Changing an antibody Fv against the UPF0235 protein COU98_01365

The target, UPF0235 protein COU98_01365 from candidate phyla bacteria: MRIFVTAKPDAKQEKIERIDENHFIVWVKEPPIKGKANQAIIKALADFFNLPKSAIQIISGFTSKQKTVEIKCFKMENK

The starting Fv, numbered sequentially along each chain: VH: EVKLEESGGGLVQPGGSLKLSCAASGFIFIYSQLSWVRQTPDKRLELVAATEPMEGNTYYPDSVKGRFTISRDRAKNTLYLQMSSLKSEDTAMYYCTRAPNPLVMAFAYWGQGTLVTVSA VL: DIVMTQSQKFMSTSVGDRVTVTCKASQNIDNNLAWYQQKPGQSPKGLIYSASTRQSGVPDRFIGSGSGTDFTLTISNVQSGDLAEYFCQQALQAPLTFGAGTKLELK

Co-folded model of the target and the binder:
């Protein structure tokens, strides 16, 4: 499933706020250096969904505050 | 606190229909893997319907495929099971369940159950 | 279909004991195994998923182990409230299937 994330780096506290059905604001303490803030966002979302970090992937907006994130879900295969 | 509350069970004749409801609260409904699991009188457990998060695919085992339909009402945070062409072997306690997360298909949370008895 | 076998239908124990409930899958399921507890007159309760991950609120004395085909639920320092039926379930692929249960009783 896909969600949209507005990133807020350099925050005093980590925070996740859901502002729409599939849109989140994610505050992270890490600086807006691309790799650091992105890893913190992945960790915050993984904790929120009770998932391993490997289930969370930024698929667009790597250098943008506006990101699209893919979240792995269990797929029931038809026989 | 996750709450799941089933209703709509009862006594029906073979060939009849019944619609179960599950009122849900304490979690984000659309991100949850939700399911119906039944327990027959001999205590055996069977998954009878599941739905993926974000209105993804539905799943039914062969024992109920074509007879049972799972659905969500997002506005009411309610999960449904429409049952038709009921048979005596459908007699069971029906539980509404929620997975622990979107990736693992286990039944972390269970309601109190609603009894369905199919008898002539 | 993947068959889940709980070879012991009943197990006797005493308060304070350590018991081990077993579950065997008919094929490799990696760590895709869950455990459930059902007390008399109650609905099932999730205990463990992914073979060893305890659900929130489950005491540390419930320990899930195993991978592949052979799995165990170990209950240390058994309490009277642990006297229940225990079910395993494979979470690898549809149809998701359950073991027939193991009932834990007082000696």
């Amino acid at each position: 499933m896909r969600i949209f994330v507005t990133a807020k780096p350099d925050a005093k506290q980590e925070k996740i706020e859901r502002i729409d059905e599939n849109h989140f604001i994610v505050w992270v303490k890490e600086p807006p250096i691309k790799g650091k803030a992105n890893q913190a966002i992945i960790k915050a979302l993984a904790d929120f969904f009770n998932l391993p970090k490997s289930a969370i992937q930024i698929i667009s907006g790597f250098t943008s505050k506006q990101k699209t994130v893919e979240i792995k879900c269990f797929k029931m295969e038809n026989k | 606190e996750v709450k799941l509350e089933e209703s709509g069970g009862g006594l029906v004749q073979p060939g009849g229909s019944l619609k179960l409801s599950c009122a849900a609260s304490g979690f984000i409904f659309i991100y949850s893997q939700l399911s119906w699991v039944r327990q027959t009188p001999d205590k055996r457990l069977e998954l009878v319907a599941a739905t993926e998060p974000m209105e993804g695919n539905t799943y039914y085992p062969d024992s109920v495929k074509g007879r049972f339909t799972i659905s969500r009402d997002r506005a009411k945070n309610t999960l449904y099971l429409q049952m038709s062409s009921l048979k005596s072997e459908d007699t069971a306690m029906y539980y509404c369940t929620r997975a622990p997360n979107p990736l693992v298909m286990a039944f972390a949370y269970w309601g109190q159950g609603t009894l369905v008895t199919v008898s002539a | 279909d993947i068959v889940m076998t709980q070879s012991q239908k009943f197990m006797s124990t005493s308060v304070g004991d350590r018991v081990t409930v077993t579950c065997k899958a008919s094929q490799n399921i990696d760590n895709n195994l869950a455990w459930y507890q059902q007390k008399p007159g109650q609905s099932p309760k999730g205990l463990i998923y992914s073979a060893s991950t305890r659900q929130s609120g489950v005491p540390d004395r419930f320990i899930g182990s195993g991978s592949g085909t052979d799995f165990t639920l170990t209950i240390s320092n058994v309490q009277s409230g642990d006297l229940a039926e225990y079910f395993c379930q494979q979470a690898l692929q549809a149809p998701l299937t359950f073991g027939a249960g193991t009932k834990l009783e007082l000696k």

All structures and binding effects described here are computed rather than measured.

1. The first round combines H:P53L, H:P102K, H:L103F and L:L92M (H: and L: mark the binder's heavy and light chains; unprefixed residues are the target's). In CDR-H3, H:Pro102 rests against Met1, Leu51 and Cys73 and shares a backbone hydrogen bond with Phe74, while H:Leu103 touches Leu51, Lys72 and Cys73. H:Pro53 and L:Leu92 only graze the target. We'd expect this variant to bind more weakly than the parent, meaning the best design so far. The Fv docks differently, with H:Lys102 forming a salt bridge to Glu21 and H:Phe103 meeting Met1, Ile3, Phe49 and Ile71. Placing a charge at a hydrophobic site may drive the shift.

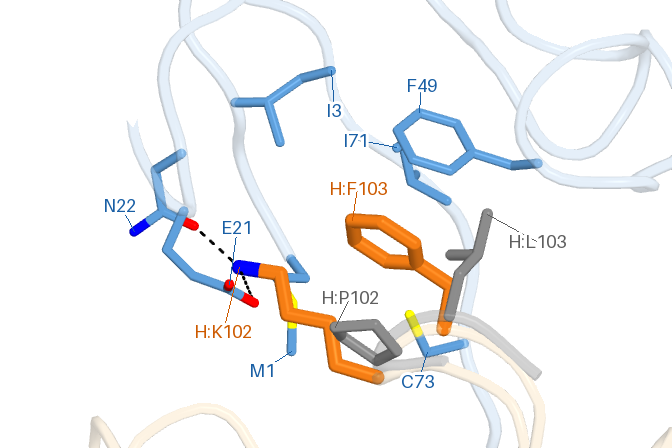
H:L103F and H:P102K near Met1, Glu21 and Phe49, with the parent laid onto the variant's pose, old side chains gray, new ones orange and target residues blue. These views use one predicted model apiece and draw its polar contacts as dashes; the description keeps to bonds found in a majority of the models.

2. Next come H:Y31W, H:E52A, H:L103K and L:L96N. H:Tyr31 lies against Met1, Phe24 and Phe49, H:Glu52 forms a salt bridge with Lys75, H:Leu103 sits by Leu51 and Cys73, and L:Leu96 touches Met76. The predicted effect is a looser hold, so the parent stays. No reliable bound structure emerges, leaving the new contacts unknown, though making hydrophobic contact residues polar is a plausible cost.

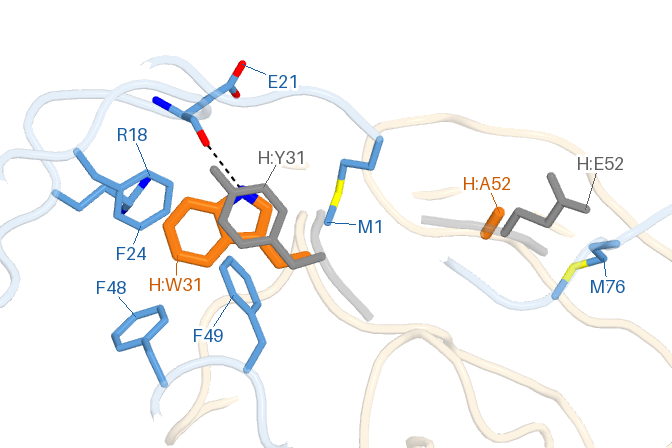
H:Y31W and H:E52A, shown with Met1, Phe24, Phe49 and Met76.

3. H:Y31F removes a hydroxyl in CDR-H1. The tyrosine hydrogen-bonds to the Glu21 backbone while its ring lies against Met1, Phe24 and Phe49. Following this change, the binder is predicted to bind more tightly, and it becomes the parent. H:Phe31 gives up the hydrogen bond, keeps the ring contacts and adds Ile3 and Asn22. A hydroxyl is costly to bury, so the plain ring probably settles more easily into this largely hydrophobic patch.

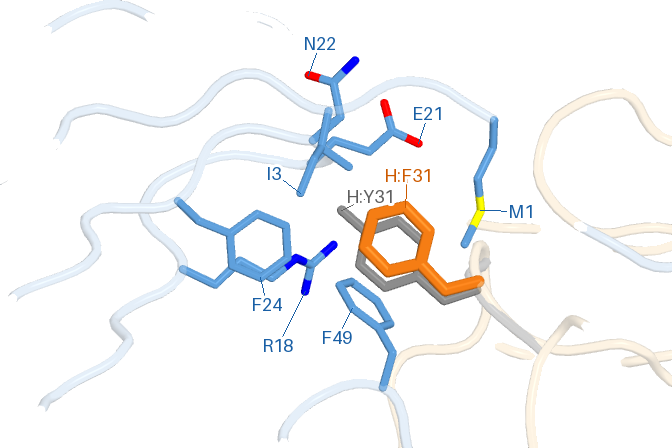
H:Y31F among Met1, Ile3, Glu21, Asn22, Phe24 and Phe49.

4. This round makes H:M54F, H:T58G and H:Y59D in CDR-H2, along with H:L103F. H:Met54 touches Met1, the H:Thr58 backbone hydrogen-bonds to Asn78, H:Tyr59 leans on Met76, and H:Leu103 meets Leu51, Lys72 and Cys73. We'd expect binding far weaker than the parent's, and the changes are dropped. The Fv cannot be placed with confidence. A carboxylate beside the nonpolar Met76 could be unfavorable, but its effect cannot be separated from the others.

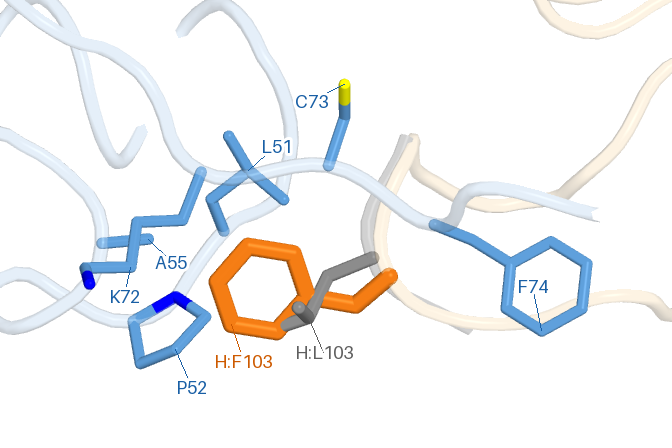
H:L103F, shown with Leu51, Pro52, Lys72 and Cys73.

5. H:P53L is now tried alone, replacing a CDR-H2 proline that rests on Met1 in this parent. The modelled hold on the target is looser, so proline stays. The leucine reaches both Met1 and Cys73, but H:Pro102 loses touch with Met1. The larger side chain may crowd CDR-H3, or CDR-H2 may need proline's rigidity.

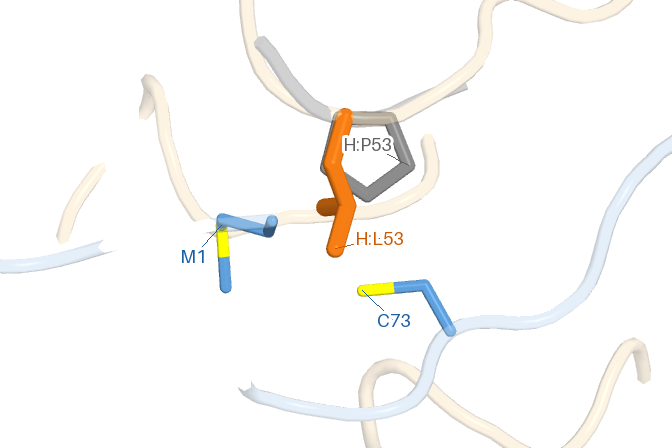
H:P53L beside Met1 and Cys73.

6. H:Q33H replaces a CDR-H1 glutamine that hydrogen-bonds to the Phe74 backbone. With histidine there, the binder is predicted to bind more tightly, and the change is carried forward. H:His33 packs against Phe74 instead. Elsewhere, hydrogen bonds from H:Thr58 to Asn78 and from H:Lys65 to Lys79 disappear, as does the contact of H:Leu103 with Cys73. Setting a ring against an aromatic residue seems to outweigh those losses.

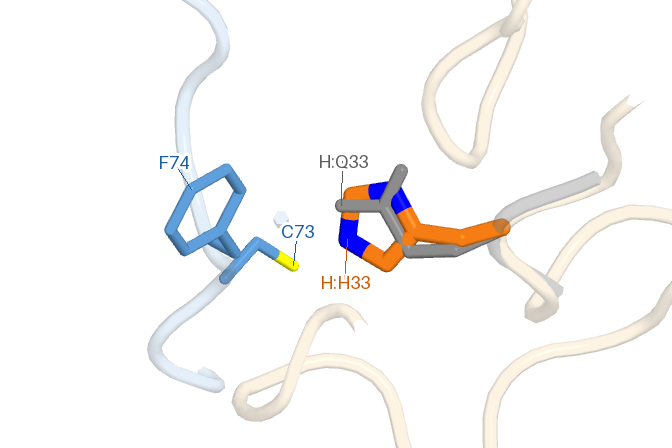
H:Q33H beside Cys73 and Phe74.

7. H:Y59F takes the hydroxyl off a tyrosine that touches Met76 and Asn78. For this variant, we'd expect binding on par with the parent's, and the parent is kept. H:Phe59 retains Met76 but not Asn78, and H:Glu52 gains packing against Met76. The hydroxyl appears to contribute little here.

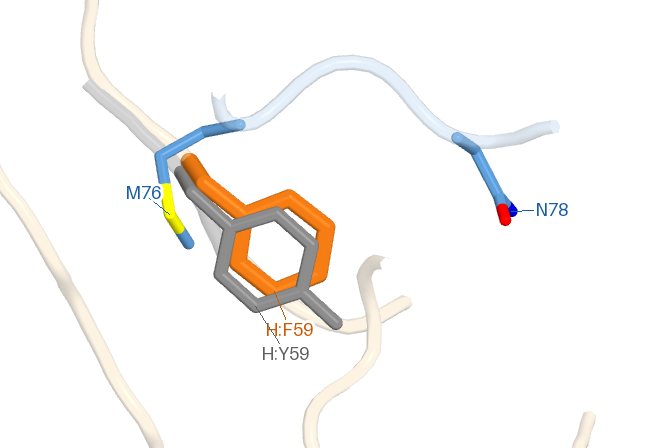
H:Y59F with Met76 and Asn78.

8. The changes are H:I30L, H:F31L, H:E52D and L:L96W. H:Ile30 touches Glu21, H:Phe31 occupies the patch around Phe24, H:Glu52 pairs with Lys75 and bonds to the Met76 backbone, and L:Leu96 in CDR-L3 touches Met76. The computed hold is far looser, and none is kept. H:Leu30 still meets Glu21, but H:Leu31 misses Ile3 and Asn22, H:Asp52 loses Lys75, and L:Trp96 moves to Phe74. Shorter reach at H:31 and H:52 may be part of the cost, which new Met76 contacts from H:Ala50 and H:Asn57 do not offset.

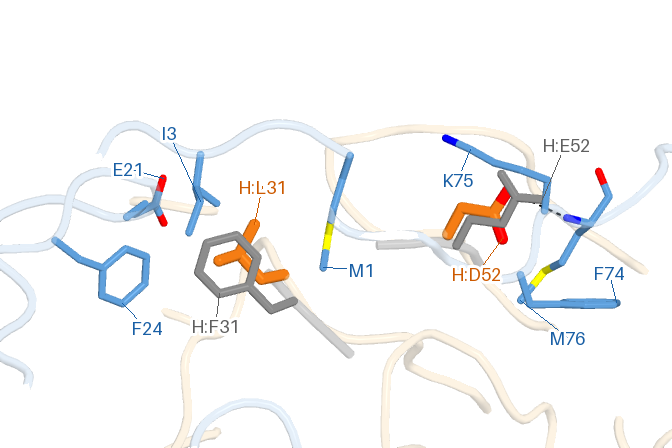
H:F31L and H:E52D with Met1, Ile3, Phe24, Lys75 and Met76.

9. Here H:E52Q, H:Y59Q, H:P100S and L:L92S come together. H:Glu52 engages Lys75 and Met76, H:Tyr59 touches Met76 and Asn78, the H:Pro100 backbone hydrogen-bonds to Asn50, and L:Leu92 grazes Phe74. After these changes, the binder is expected to bind far less tightly, so the parent stands. H:Gln59 keeps Met76, but H:Gln52 and H:Ser100 only brush the target and L:Ser92 makes no lasting contact. The polar replacements seem to surrender interactions without forming hydrogen bonds in return.

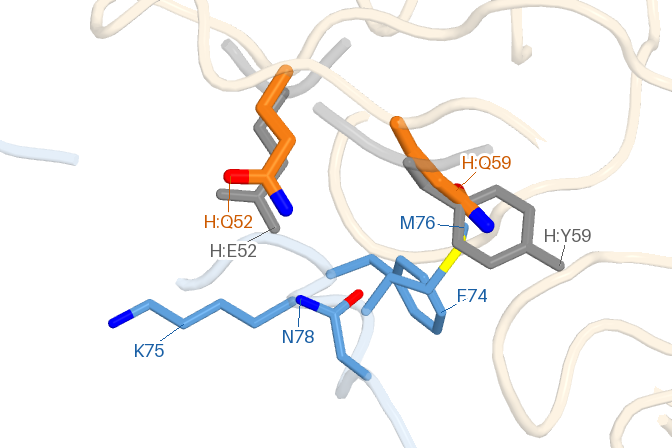
H:E52Q and H:Y59Q with Phe74, Lys75, Met76 and Asn78.

10. This round tries H:F31I, H:Y59H, L:Y49F and L:L96M. H:Phe31 sits in its hydrophobic patch, H:Tyr59 and L:Leu96 both touch Met76, and the framework residue L:Tyr49 hydrogen-bonds to Asn50. We'd expect weaker binding than the parent's, and the set is discarded. H:Ile31 reaches only Met1 and Phe49, H:His59 keeps Met76, and L:Met96 shifts to Phe74. Asn50 loses its bonds to L:Tyr49 and H:Pro100. As in round 8, an aliphatic residue at H:31 covers less of the patch, which may contribute.

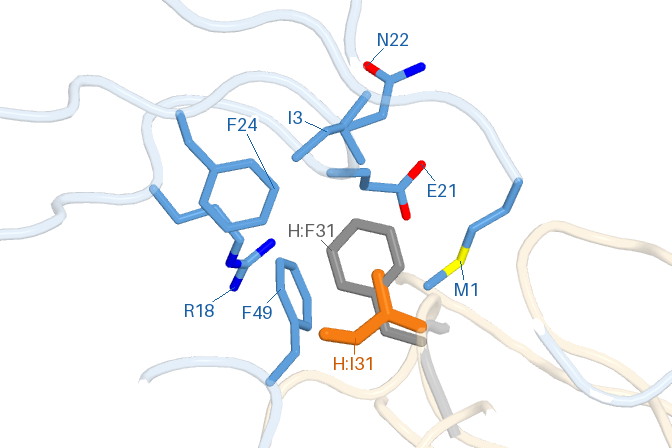
H:F31I with Met1, Ile3, Asn22, Phe24 and Phe49.

11. H:N101Y alters a CDR-H3 asparagine that hydrogen-bonds to the Asn50 backbone and nestles against Asn50 and Leu51. The predicted effect is a far looser hold, so asparagine stays. The tyrosine only skims Phe49 and Asn50, and the neighboring H:Pro100 loses its bond too, although H:Pro53 and H:Leu103 pick up Cys73. This site probably needs a compact polar group that can reach the target's backbone.

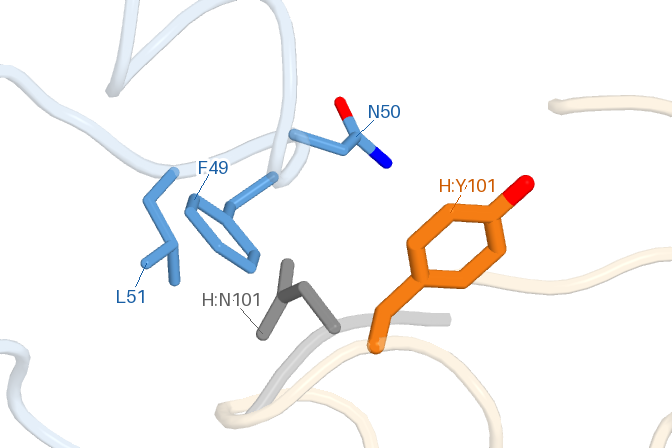
H:N101Y near Phe49, Asn50 and Leu51.

12. The next set is H:F31T, H:Y59N, H:P102Y and L:L92F. H:Phe31 and H:Pro102 both contact Met1 and nearby hydrophobic residues, H:Tyr59 touches Met76 and Asn78, and L:Leu92 brushes Phe74. Following these changes, the binder is predicted to bind far less tightly, and the parent remains. The modelled complex is too uncertain to show contacts. Losing the ring at H:31 and adding bulk at H:102 are both possible causes.

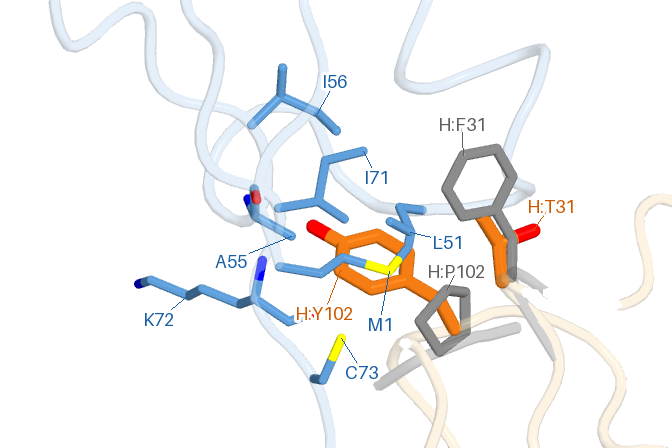
H:P102Y and H:F31T, with the variant laid onto the parent's pose, near Met1, Leu51, Ile71 and Cys73.

13. H:P102Y is then made by itself. The proline lies against Met1, Leu51 and Cys73, its backbone bonded to that of Phe74. For this variant, we'd expect far weaker binding, and it is set aside. The tyrosine keeps all those interactions and adds Phe49 and Ile71, but H:Pro100 and H:Asn101 both let go of Asn50. The large ring probably displaces the loop, so a residue can gain contacts at its neighbors' expense.

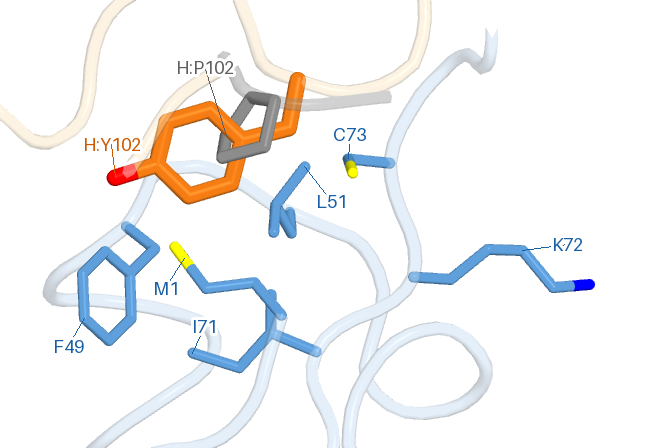
H:P102Y among Met1, Phe49, Leu51, Ile71 and Cys73.

14. L:L92W puts a large aromatic in CDR-L3, where leucine only grazes Phe74. The computed hold is neither tighter nor looser, and leucine stays. Tryptophan also just skims Phe74, suggesting that this position is too peripheral for extra size to help.

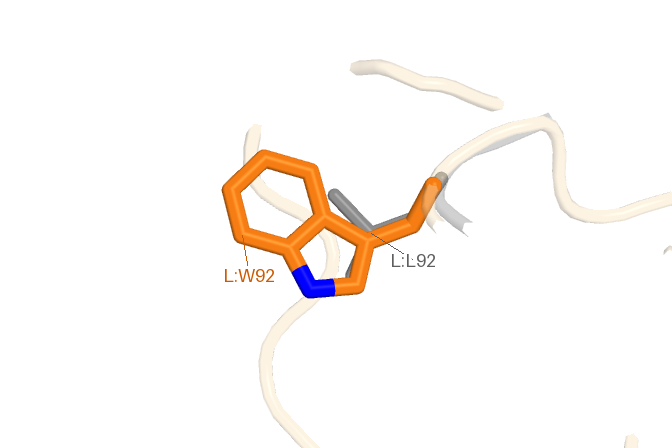
L:L92W, with no target residue near enough to draw.

15. L:L92I swaps the same leucine, at the fringe of Phe74, for its β-branched isomer. The binder is expected to bind about as tightly as the parent, which is retained. Isoleucine makes the same marginal contact, so side-chain shape seems to matter little here.

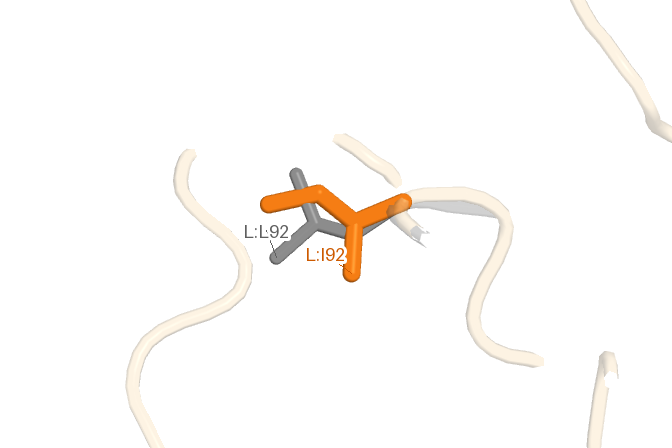
L:L92I, with no target residue within drawing distance.

16. This round combines H:Y59F, H:P100V, H:P102L and L:A91G. H:Tyr59 touches Met76 and Asn78, the H:Pro100 backbone bonds to Asn50, H:Pro102 meets Met1, Leu51 and Cys73, and L:Ala91 grazes Phe74. We'd expect stronger binding than the parent's, and all four changes are kept. H:Leu102 preserves the proline's contacts and its backbone bond to Phe74, H:Phe59 holds Met76, and H:Leu103 regains Cys73. H:Val100 and L:Gly91 hardly reach the target. The salt bridge from H:Glu52 to Lys75 goes, and H:Asn101 stops packing against Asn50 but still hydrogen-bonds to its backbone. These contacts do not clearly explain the gain. Replacing the prolines may let CDR-H3 settle better, but no single change can be credited.

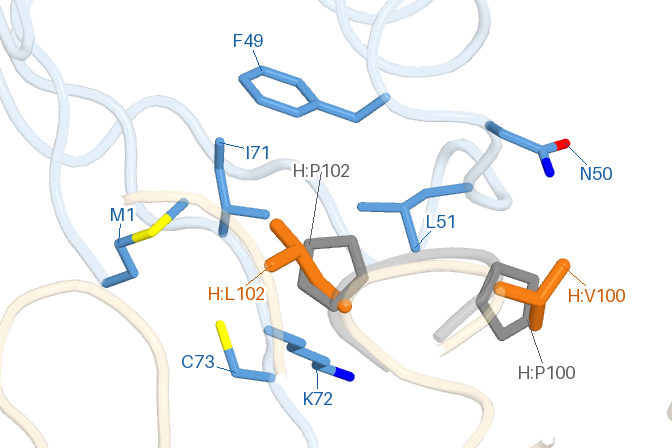
H:P102L and H:P100V with Met1, Asn50, Leu51 and Cys73.

The best design overall comes from round 16 and is predicted to bind far more strongly than the start, with a confidently modelled interface. It carries H:Y31F, H:Q33H, H:Y59F, H:P100V, H:P102L and L:A91G.

Its sequence: VH: EVKLEESGGGLVQPGGSLKLSCAASGFIFIFSHLSWVRQTPDKRLELVAATEPMEGNTFYPDSVKGRFTISRDRAKNTLYLQMSSLKSEDTAMYYCTRAVNLLVMAFAYWGQGTLVTVSA VL: DIVMTQSQKFMSTSVGDRVTVTCKASQNIDNNLAWYQQKPGQSPKGLIYSASTRQSGVPDRFIGSGSGTDFTLTISNVQSGDLAEYFCQQGLQAPLTFGAGTKLELK

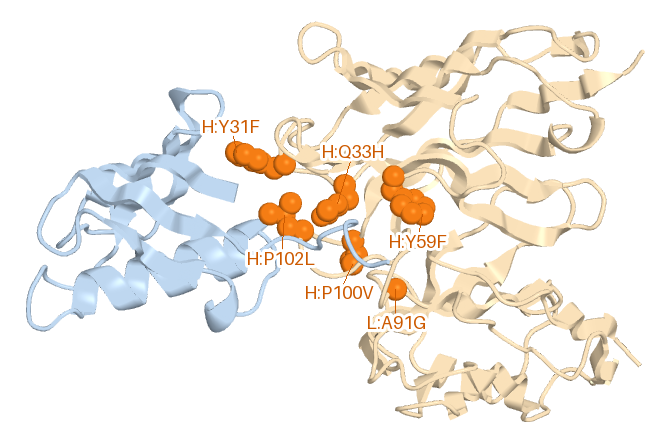
The whole final complex, with the target pale blue, the binder pale orange and side chains that differ from the start as orange spheres.

The predictions favor a largely hydrophobic interface carried by the heavy chain. At H:31 they favor phenylalanine, covering Met1, Ile3, Phe24 and Phe49, and at H:33 histidine against Phe74; each of these improves predicted binding on its own. In CDR-H3 they favor asparagine at H:101, whose hydrogen bond to the Asn50 backbone is lost in both of the most damaging single changes. Beside it, moderately sized nonpolar residues suit Leu51 and Cys73: proline or leucine at H:102, and leucine at H:103.

Around Met76, the favored designs keep glutamate at H:52, tyrosine or phenylalanine at H:59 and leucine at L:96, though other residues there are tried only in combination, and the Lys75 salt bridge appears dispensable. H:Ile28, H:Ile30, H:Met54 and a salt bridge from H:Arg74 to Glu21 persist from the start, as does H:Met105 against Phe74. L:92 seems to offer little to gain.

The predictions argue against tyrosine at H:101 or H:102 and leucine at H:53. Less directly, they disfavor smaller side chains at H:31 and charges at the hydrophobic contact positions. Extra contacts at one residue are a poor guide unless the surrounding loop keeps its grip.